The surface this binder covers is mostly the edge and face of a β-sheet, studded with charge. The target is the small ribosomal subunit protein bS6 from a Nitrospirota bacterium. One of its strands has an exposed edge rich in lysine, glutamate and valine, and a minibinder of 80 residues lays a strand of its own alongside. Every structure and every outcome here, including any effect on binding, comes from a prediction model and not from a laboratory measurement.

Target sequence, possibly one domain of the protein: MPQDYETLYIIKADLPDEDIDKEIESITKLVEPEEGASIIELNKWGKKRLAYSIKKQRYGFYVLLRFTAGSDVPGKLTRHFRFNENILKGIVVIYDHAAGREIEVVEKKPVTPAPAEESKSADTSNNEA

Starting design: DPEMDRIARELEREARKRGLNIAVLVNRVIGEAVILVEYFIKGEVYTILARFNLKKYSVKEIVSDVIEFIEEVKEEVENQ

Predicted structure:
Amino acid sequence: MPQDYETLYIIKADLPDEDIDKEIESITKLVEPEEGASIIELNKWGKKRLAYSIKKQRYGFYVLLRFTAGSDVPGKLTRHFRFNENILKGIVVIYDHAAGREIEVVEKKPVTPAPAEESKSADTSNNEA
Amino acid sequence: DPEMDRIARELEREARKRGLNIAVLVNRVIGEAVILVEYFIKGEVYTILARFNLKKYSVKEIVSDVIEFIEEVKEEVENQ
């Protein structure tokens, strides 16, 4: 059953514009090939400052893509985002354009494996044990 | 678009006054703000995505709602 999705992804801002466009095209093609799939909206927001440094980048190129596709497409996108070094971050959520206000936690992950950082370091200057 | 940048900067500025850094995408044609927040709680980073109809919510209301949601997440985590 087709569903409406929204993906927000961030591309390394230090890439040439042509390479940024190629990344966008690749992601768009990833969602288009399915029967019944269609693009609702593609918005290239441009280069913006990141909230935190990601892969040593202070800026990213933000893209919002809304589309209709089968339920296997979010998994394909997530894998693409995970294994593409040019993608700083990517998230996929169900898109309900009728809602006037939505807020949700879409991802939770360790900042640093806390036990490994403290126990492994054994640094004399970091003597908190 | 200069108009999108202005509203986005207003949202970012208002959030920063409250101690919050946000990434904002504003589309004035459809009247929408999309907000991405990464917030650190007890060794984890929480990625929060928010979407607001700009015709129904002011900059201050949006920032307050996001902060209240973060406070609810913090309380839930602290009570585990």

In the starting model, the binder's third strand (residues 44 to 53) pairs backbone to backbone with the target's stretch from Gly100 to Lys109, and Gly43, just before it, pairs with Val111. The binder's first two strands reach across the sheet towards the target's Glu41, Trp45 and Arg66, while its second helix leans on Ile103 to Val105. Each mutant below is compared with the incumbent, the best design so far, which at first is the starting design.

Is M4L + V34E + F69Y expected to be affinity-enhancing or affinity-reducing? Met4, on the first helix, has no steady contact with the target. Val34, on strand 2, only grazes the target's Leu64 and Arg66. Phe69, on helix 2, lies against Ile103, Glu104 and Val105.

Prediction: expected to be enhancing, so this mutant becomes the incumbent. Glu34 now forms a salt bridge with the target's Arg66 and touches Trp45 and Leu64, though it sits near the like-charged Glu6. Tyr69 keeps its neighbours and adds a hydrogen bond to the backbone of Val105. Leu4 still touches nothing steadily. The new charge pairing probably helps, but the three changes are not separated.

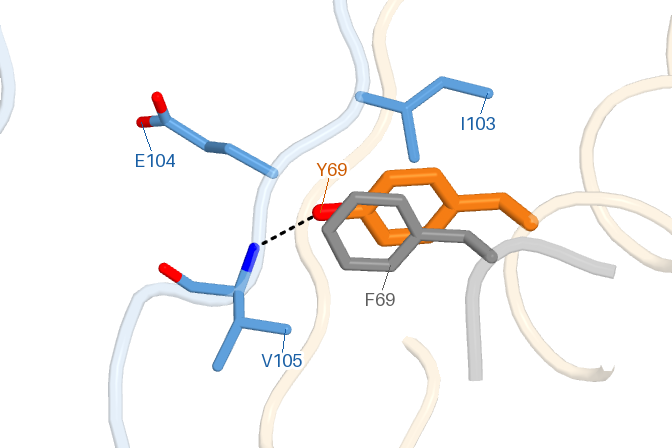
F69Y beside the target's Ile103, Glu104 and Val105, with the old side chain in gray, the new one in orange and the target's residues in blue. The close-ups each come from a single predicted structure, whose polar contacts are dashed; some don't hold up in repeat predictions, and the text doesn't count them.

Is the target predicted to be bound less tightly after E32K + A50R? Glu32, on strand 2, forms a salt bridge with the target's Arg66. Ala50, on strand 3, rests on Ile103.

Prediction: yes, far less tightly, and the incumbent stays. The model finds no pose it trusts, so there are no new contacts to read. A likely factor is that Lys32 would set a positive charge against Arg66 where a negative one had been.

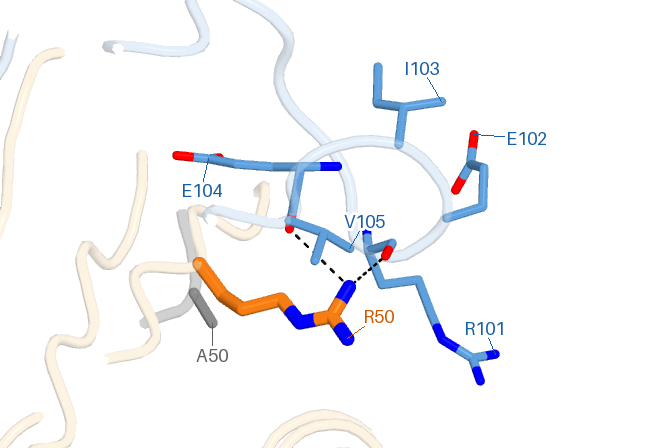
A50R near the target's Arg101, Glu102, Ile103, Glu104 and Val105.

I wonder if you could help me understand the effect of E44L + Y69F on how well the binder recognises the target. Glu44, at the start of strand 3, pairs its charge with the target's Lys108 and also touches Lys109. Tyr69 touches Ile103 to Val105 and bonds to the backbone of Val105.

Prediction: recognition improves, and this mutant is the new incumbent. Leu44 makes only light contact with Lys108, Lys109, Pro110 and Val111. Phe69 keeps the same three neighbours without the hydrogen bond, and the binder's Arg51 now also touches Glu6. A salt bridge and a hydrogen bond are gone, so the contacts don't explain the gain.

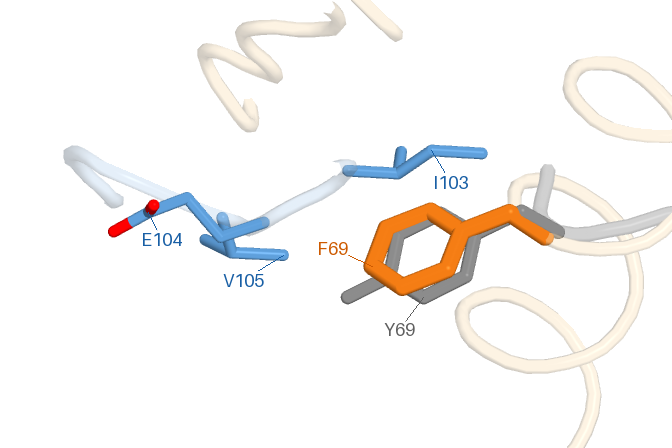
Y69F beside the target's Ile103, Glu104 and Val105.

Is E38L + V45Q + R51V expected to be affinity-enhancing or affinity-reducing? Glu38, on strand 2, forms a salt bridge with the target's Lys89 and touches Ala51. Val45 touches Tyr52, Lys109 and Val111. Arg51, on strand 3, forms salt bridges with Glu6 and Glu102 and lies against Tyr95.

Prediction: expected to be strongly reducing, so the incumbent holds. No trustworthy pose emerges. Neutral Leu38 and Val51 cannot replace the lost salt bridges, which probably accounts for part of the drop.

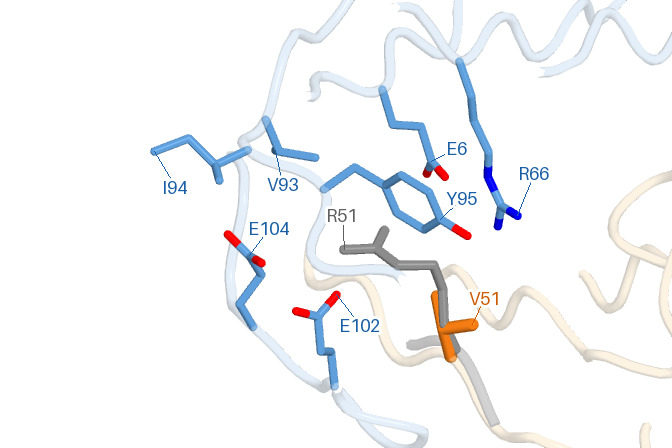
R51V, laid onto the incumbent's pose, near the target's Glu6, Arg66, Val93, Ile94, Tyr95, Glu102 and Glu104.

Is the target predicted to be bound less tightly after E32D + L49Y + Y57W? Glu32 pairs with the target's Arg66, Leu49 (strand 3) touches Val106, and Tyr57, in a loop, touches Arg101.

Prediction: no, about equally tightly, and the incumbent is kept. Asp32 preserves the salt bridge. Tyr49 gains a hydrogen bond to Glu6 and touches Leu8, Ile91, Val93 and Val106. Trp57 stays on Arg101 and bonds to the backbone of Gly100. Elsewhere, Arg28 loses its backbone hydrogen bond to Asn43 and Arg51 its touch on Glu6, so gains and losses may roughly cancel.

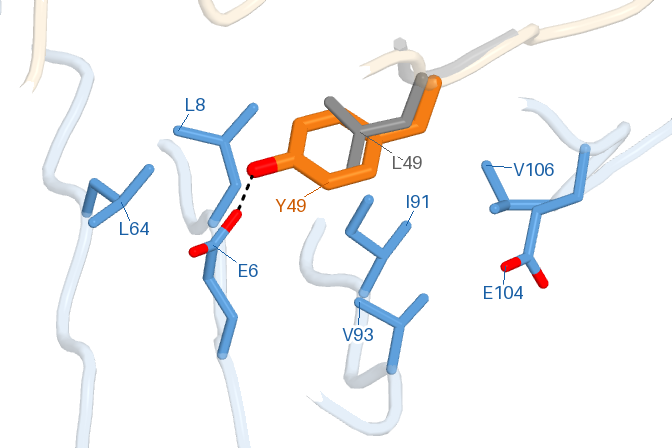
L49Y among the target's Glu6, Leu8, Leu64, Ile91, Val93, Glu104 and Val106.

I wonder if you could help me understand the effect of N27E + E34V on how well the binder recognises the target. Asn27, on strand 1, touches the target's Trp45. Glu34 bridges to Arg66 and touches Trp45 and Leu64.

Prediction: recognition suffers badly, and the incumbent is unchanged. The model commits to no pose. Val34 cannot pair with Arg66, a plausible part of the loss. The starting design also has Val34, however, and its pose is firm, so Glu27 may matter too.

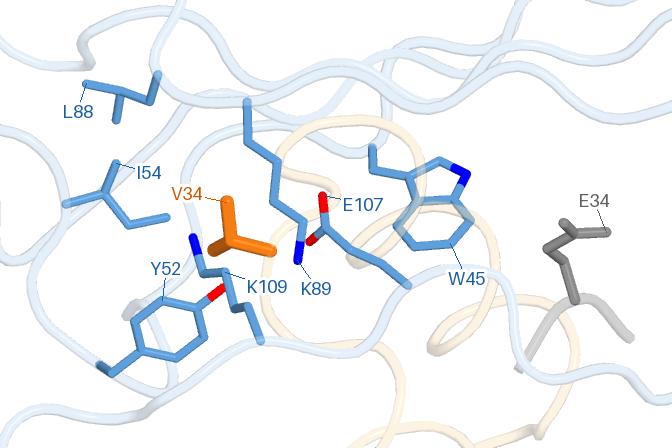
E34V, laid onto the incumbent's pose, with the target's Trp45, Tyr52, Ile54, Leu88, Lys89, Glu107 and Lys109 drawn.

Is N27M + F40R expected to be affinity-enhancing or affinity-reducing? Asn27 touches the target's Trp45, and Phe40, on strand 2, covers Ala51, Tyr52 and Val111.

Prediction: expected to be strongly reducing; the incumbent remains. Met27 touches Asn43 and Trp45. Arg40 bonds to the backbone of Ala51 and still meets Val111, but leaves Tyr52. Val45 also loses its touch on Lys109. Swapping a greasy aromatic ring for a charged chain probably suits this patch poorly.

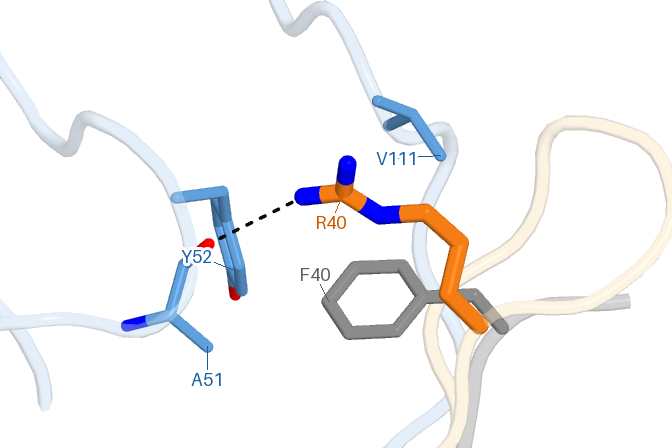
F40R beside the target's Ala51, Tyr52 and Val111.

Is the target predicted to be bound less tightly after L49F + D65T? Leu49 touches the target's Val106 and pairs through its backbone with Glu104. Asp65, on helix 2, forms a salt bridge with Arg101.

Prediction: yes, far less tightly, so nothing is carried forward. There is no dependable pose. Thr65 has no charge to offer Arg101, which may be the larger fault, since an aromatic Tyr49 held its own in other company.

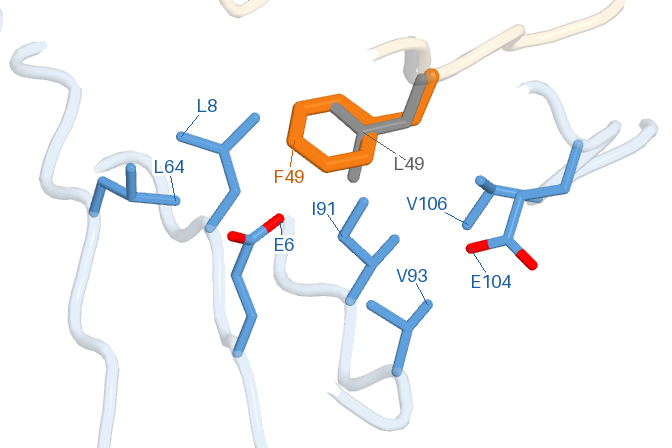
L49F among the target's Glu6, Leu8, Leu64, Ile91, Val93, Glu104 and Val106.

I wonder if you could help me understand the effect of E32M + G43F + V45D on how well the binder recognises the target. Glu32 pairs with the target's Arg66, Gly43 bonds backbone to backbone with Val111, and Val45 touches Tyr52, Lys109 and Val111.

Prediction: recognition suffers badly, and the incumbent stands. The pose is again unresolved. Met32 cannot answer Arg66's charge, one likely contributor among three.

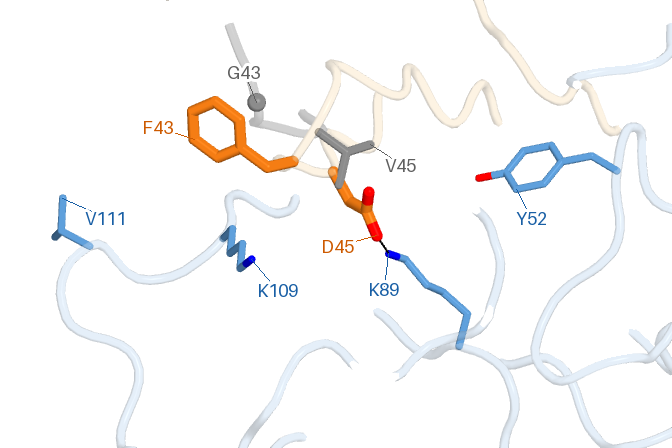
G43F and V45D near the target's Tyr52, Lys89, Lys109 and Val111.

Is A50M + F52Q expected to be affinity-enhancing or affinity-reducing? Ala50 rests on the target's Ile103, and Phe52, two residues along strand 3, covers Arg101 and Ile103.

Prediction: expected to be strongly reducing, leaving the incumbent in place. Met50 reaches Arg101 and Ile103, but Gln52 keeps only Arg101. Nearby, Asn53 loses its backbone pairing with Gly100. Polar Gln is probably a poor partner for greasy Ile103.

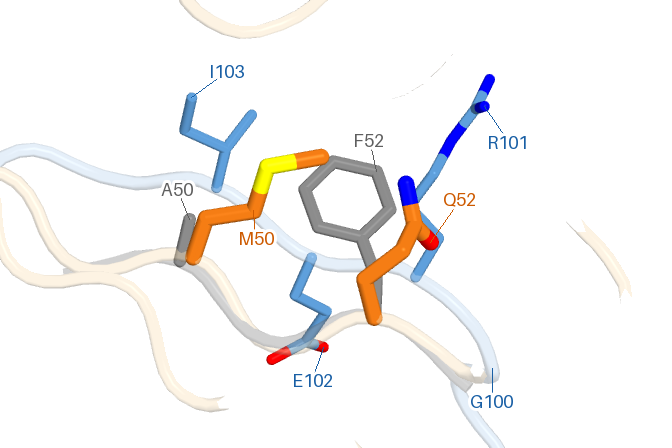
A50M and F52Q near the target's Gly100, Arg101, Glu102 and Ile103.

Is the target predicted to be bound less tightly after R28F + V29L + R51N? Arg28 gives a backbone hydrogen bond to the target's Asn43. Val29 touches Glu41, Leu64 and Arg66. Arg51 bridges to Glu6 and Glu102.

Prediction: yes, far less tightly, and the incumbent carries on. The model offers no reliable pose. Asn51 is polar but uncharged, so both of Arg51's salt bridges would go, a probable cause.

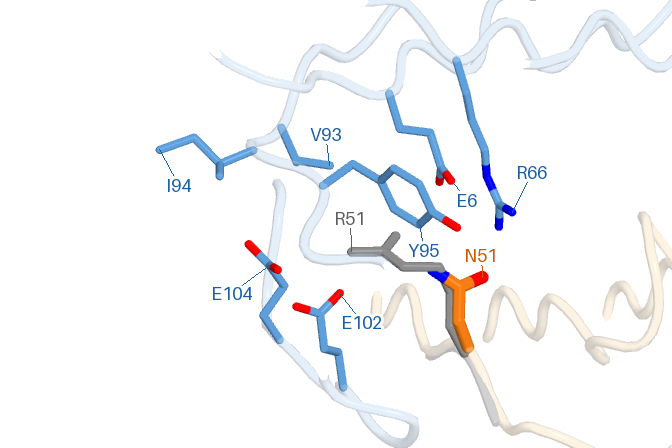
R51N, laid onto the incumbent's pose, near the target's Glu6, Arg66, Val93, Ile94, Tyr95, Glu102 and Glu104.

I wonder if you could help me understand the effect of I30N + G43I + F52K on how well the binder recognises the target. Ile30, in a loop, gives a backbone hydrogen bond to the target's Glu41. Gly43 pairs with Val111's backbone, and Phe52 covers Arg101 and Ile103.

Prediction: recognition suffers badly; the incumbent is retained. No pose can be relied on. Lys52 would bring a positive charge towards Arg101, which likely hurts.

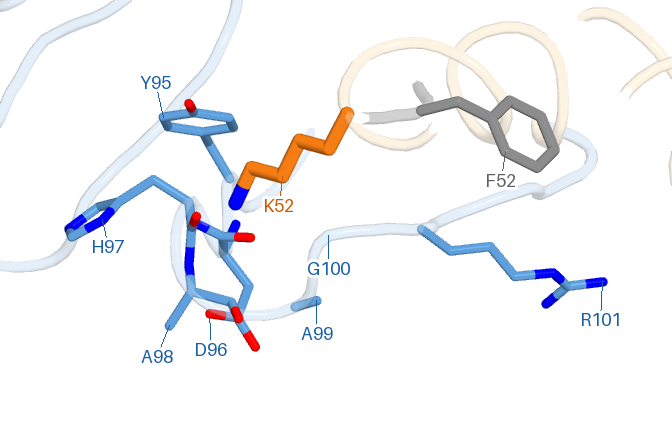
F52K, laid onto the incumbent's pose, with the target's Tyr95 to Arg101 drawn.

Is L36Y + I48K + A50L expected to be affinity-enhancing or affinity-reducing? Leu36, on strand 2, touches the target's Leu8. On strand 3, Ile48 touches Val105 and Ala50 touches Ile103.

Prediction: expected to be strongly reducing, and the incumbent survives. The pose is too uncertain to read. Lys48 would place a charge against greasy Val105, a reasonable suspect.

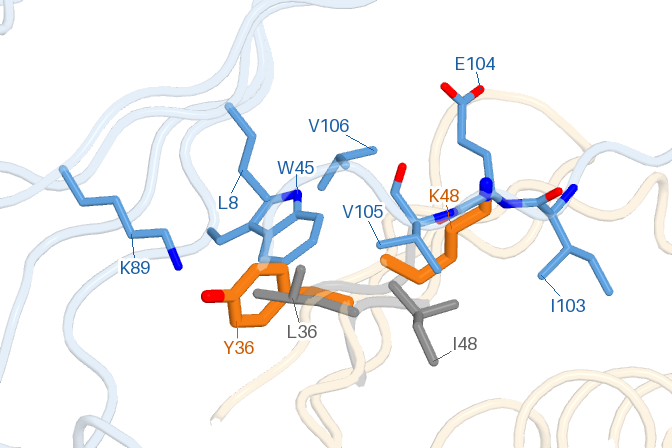
L36Y and I48K, laid onto the incumbent's pose, near the target's Leu8, Trp45, Lys89, Ile103, Glu104, Val105 and Val106.

Is the target predicted to be bound less tightly after L36F + F52L + Y57F? Leu36 touches the target's Leu8, Phe52 covers Arg101 and Ile103, and Tyr57 touches Arg101.

Prediction: yes, less tightly, so the incumbent is not replaced. All three new side chains keep their old neighbours. Glu38 gains Tyr52, while Arg28 loses its backbone bond to Asn43. These small shifts hardly explain the result.

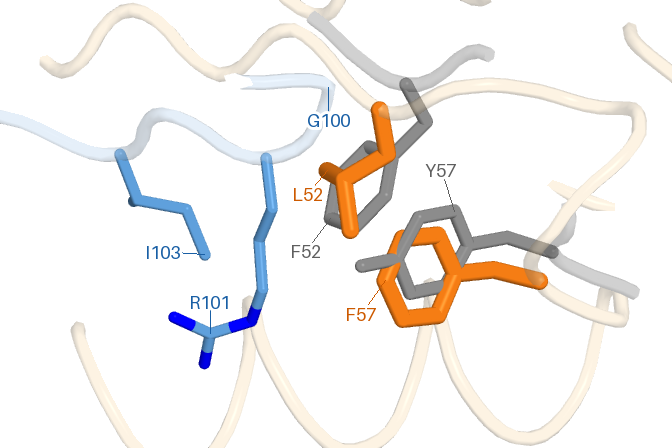
F52L and Y57F beside the target's Gly100, Arg101 and Ile103.

I wonder if you could help me understand the effect of L36V + V45K + F69I on how well the binder recognises the target. Leu36 touches the target's Leu8, Val45 touches Tyr52, Lys109 and Val111, and Phe69 covers Ile103 to Val105.

Prediction: recognition suffers badly, and the incumbent stays put. Val36 touches Leu8 and Trp45. Lys45 keeps its backbone pairing but loses its side-chain contacts and sits near like-charged Lys89, a probable penalty. Ile69 keeps only Ile103.

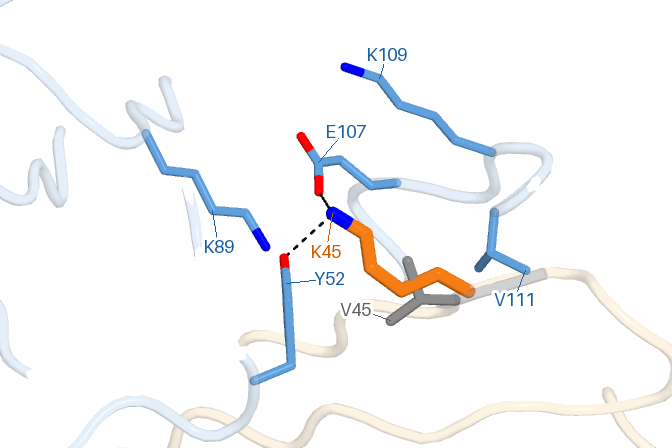
V45K near the target's Tyr52, Lys89, Glu107, Lys109 and Val111.

Is L49E + R51M expected to be affinity-enhancing or affinity-reducing? Leu49 touches the target's Val106, and Arg51 bridges to Glu6 and Glu102.

Prediction: expected to be strongly reducing; the incumbent is untouched. Once more the pose is not credible. Met51 has length but no charge for the two glutamates, which probably matters.

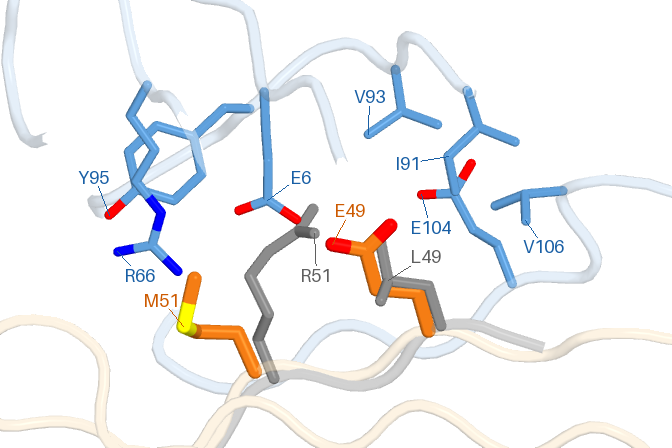
L49E and R51M, laid onto the incumbent's pose, near the target's Glu6, Arg66, Ile91, Val93, Tyr95, Glu104 and Val106.

Is the target predicted to be bound less tightly after E32L + E34V + Y46L? Glu32 and Glu34 both pair with the target's Arg66, and Tyr46, on strand 3, touches Val105 and Lys108.

Prediction: yes, far less tightly, and the incumbent persists. The model settles on no clear pose. With both glutamates gone, Arg66 loses its two charge partners, a likely reason.

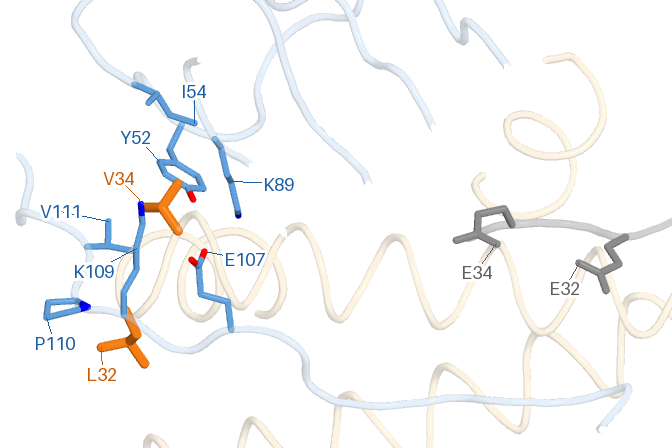
E32L and E34V, laid onto the incumbent's pose, with the target's Tyr52, Ile54, Lys89, Glu107, Lys109, Pro110 and Val111 drawn.

I wonder if you could help me understand the effect of N27M + F52S on how well the binder recognises the target. Asn27 touches the target's Trp45, and Phe52 covers Arg101 and Ile103.

Prediction: recognition suffers badly, so the incumbent is kept. Met27 touches Trp45 and Lys48. Ser52 only skims Gly100 and Arg101, and Ile103 loses its cover from this position, probably because Ser is so small.

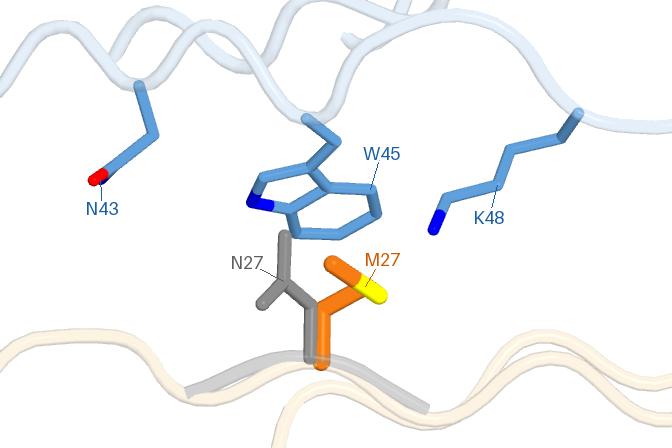
N27M beside the target's Asn43, Trp45 and Lys48.

Is E38D + T47V + Y57F expected to be affinity-enhancing or affinity-reducing? Glu38 bridges to the target's Lys89. Thr47, on strand 3, hydrogen-bonds to Lys89 and touches Val106 and Glu107. Tyr57 touches Arg101.

Prediction: expected to be strongly reducing, and the incumbent is again unbeaten. No pose is firm enough to interpret. Val47 has no hydroxyl with which to bond Lys89, a plausible part of the loss.

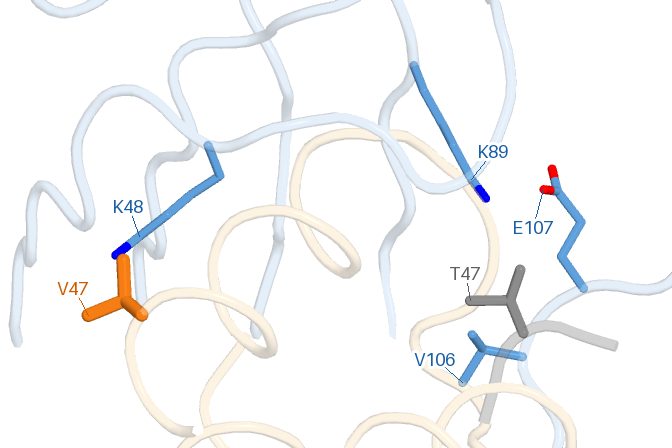
T47V, laid onto the incumbent's pose, near the target's Lys48, Lys89, Val106 and Glu107.

The overall best is therefore the E44L + Y69F mutant. It differs from the starting design by M4L + V34E + E44L, with Phe69 restored, and is predicted to bind far better than the start.

Final design: DPELDRIARELEREARKRGLNIAVLVNRVIGEAEILVEYFIKGLVYTILARFNLKKYSVKEIVSDVIEFIEEVKEEVENQ

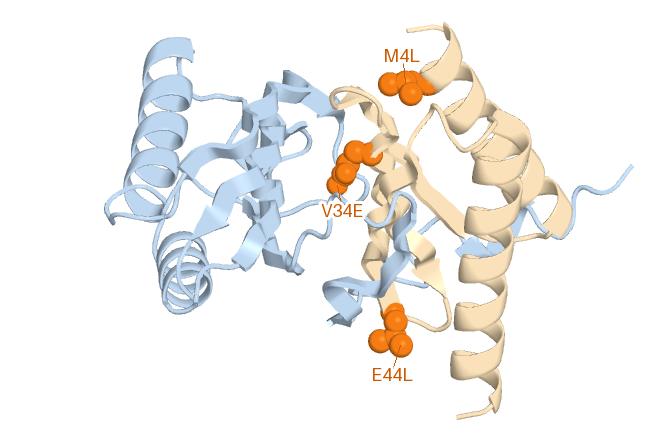
The whole final complex, with the target in pale blue, the binder in pale orange and the side chains that differ from the start as orange spheres.

What does this target want from a binder? The predictions favor a strand that pairs with the target's edge from Gly100 to Val111, with charges matched on either side. Since every mutant combines changes, these lessons describe patterns, not proven single effects.

Arg51 looks central: it answers Glu6 and Glu102, and Val, Asn and Met all appear in mutants predicted to be far worse. Position 32 wants an acid for Arg66; Asp holds level, while Lys, Met and Leu accompany heavy losses. Glu34 appears to support the same pairing. Glu38 faces Lys89, and neither Leu nor Asp there comes with a good result.

Along the strand, position 52 favors a large, greasy side chain over Ile103. Phe is best so far, Leu appears in a milder loss, and Gln, Lys and Ser in severe ones. Val45 is better left greasy than made polar or charged, Ala50 better left small, and Gly43 better left as glycine. Thr47 and Asn27 are also best kept on this evidence. Position 49 seems to accept Tyr, but Phe and Glu both come with large losses.

Some questions stay open. Leu44 arrives with a gain that its light contacts don't explain, and position 69 carries Phe or Tyr in improving mutants, whereas Ile appears in a poor one. Above all, the predictions advise against placing positive charge near Arg66, Lys89 or Arg101, and against removing the charges that pair with Glu6, Glu102 and Arg66.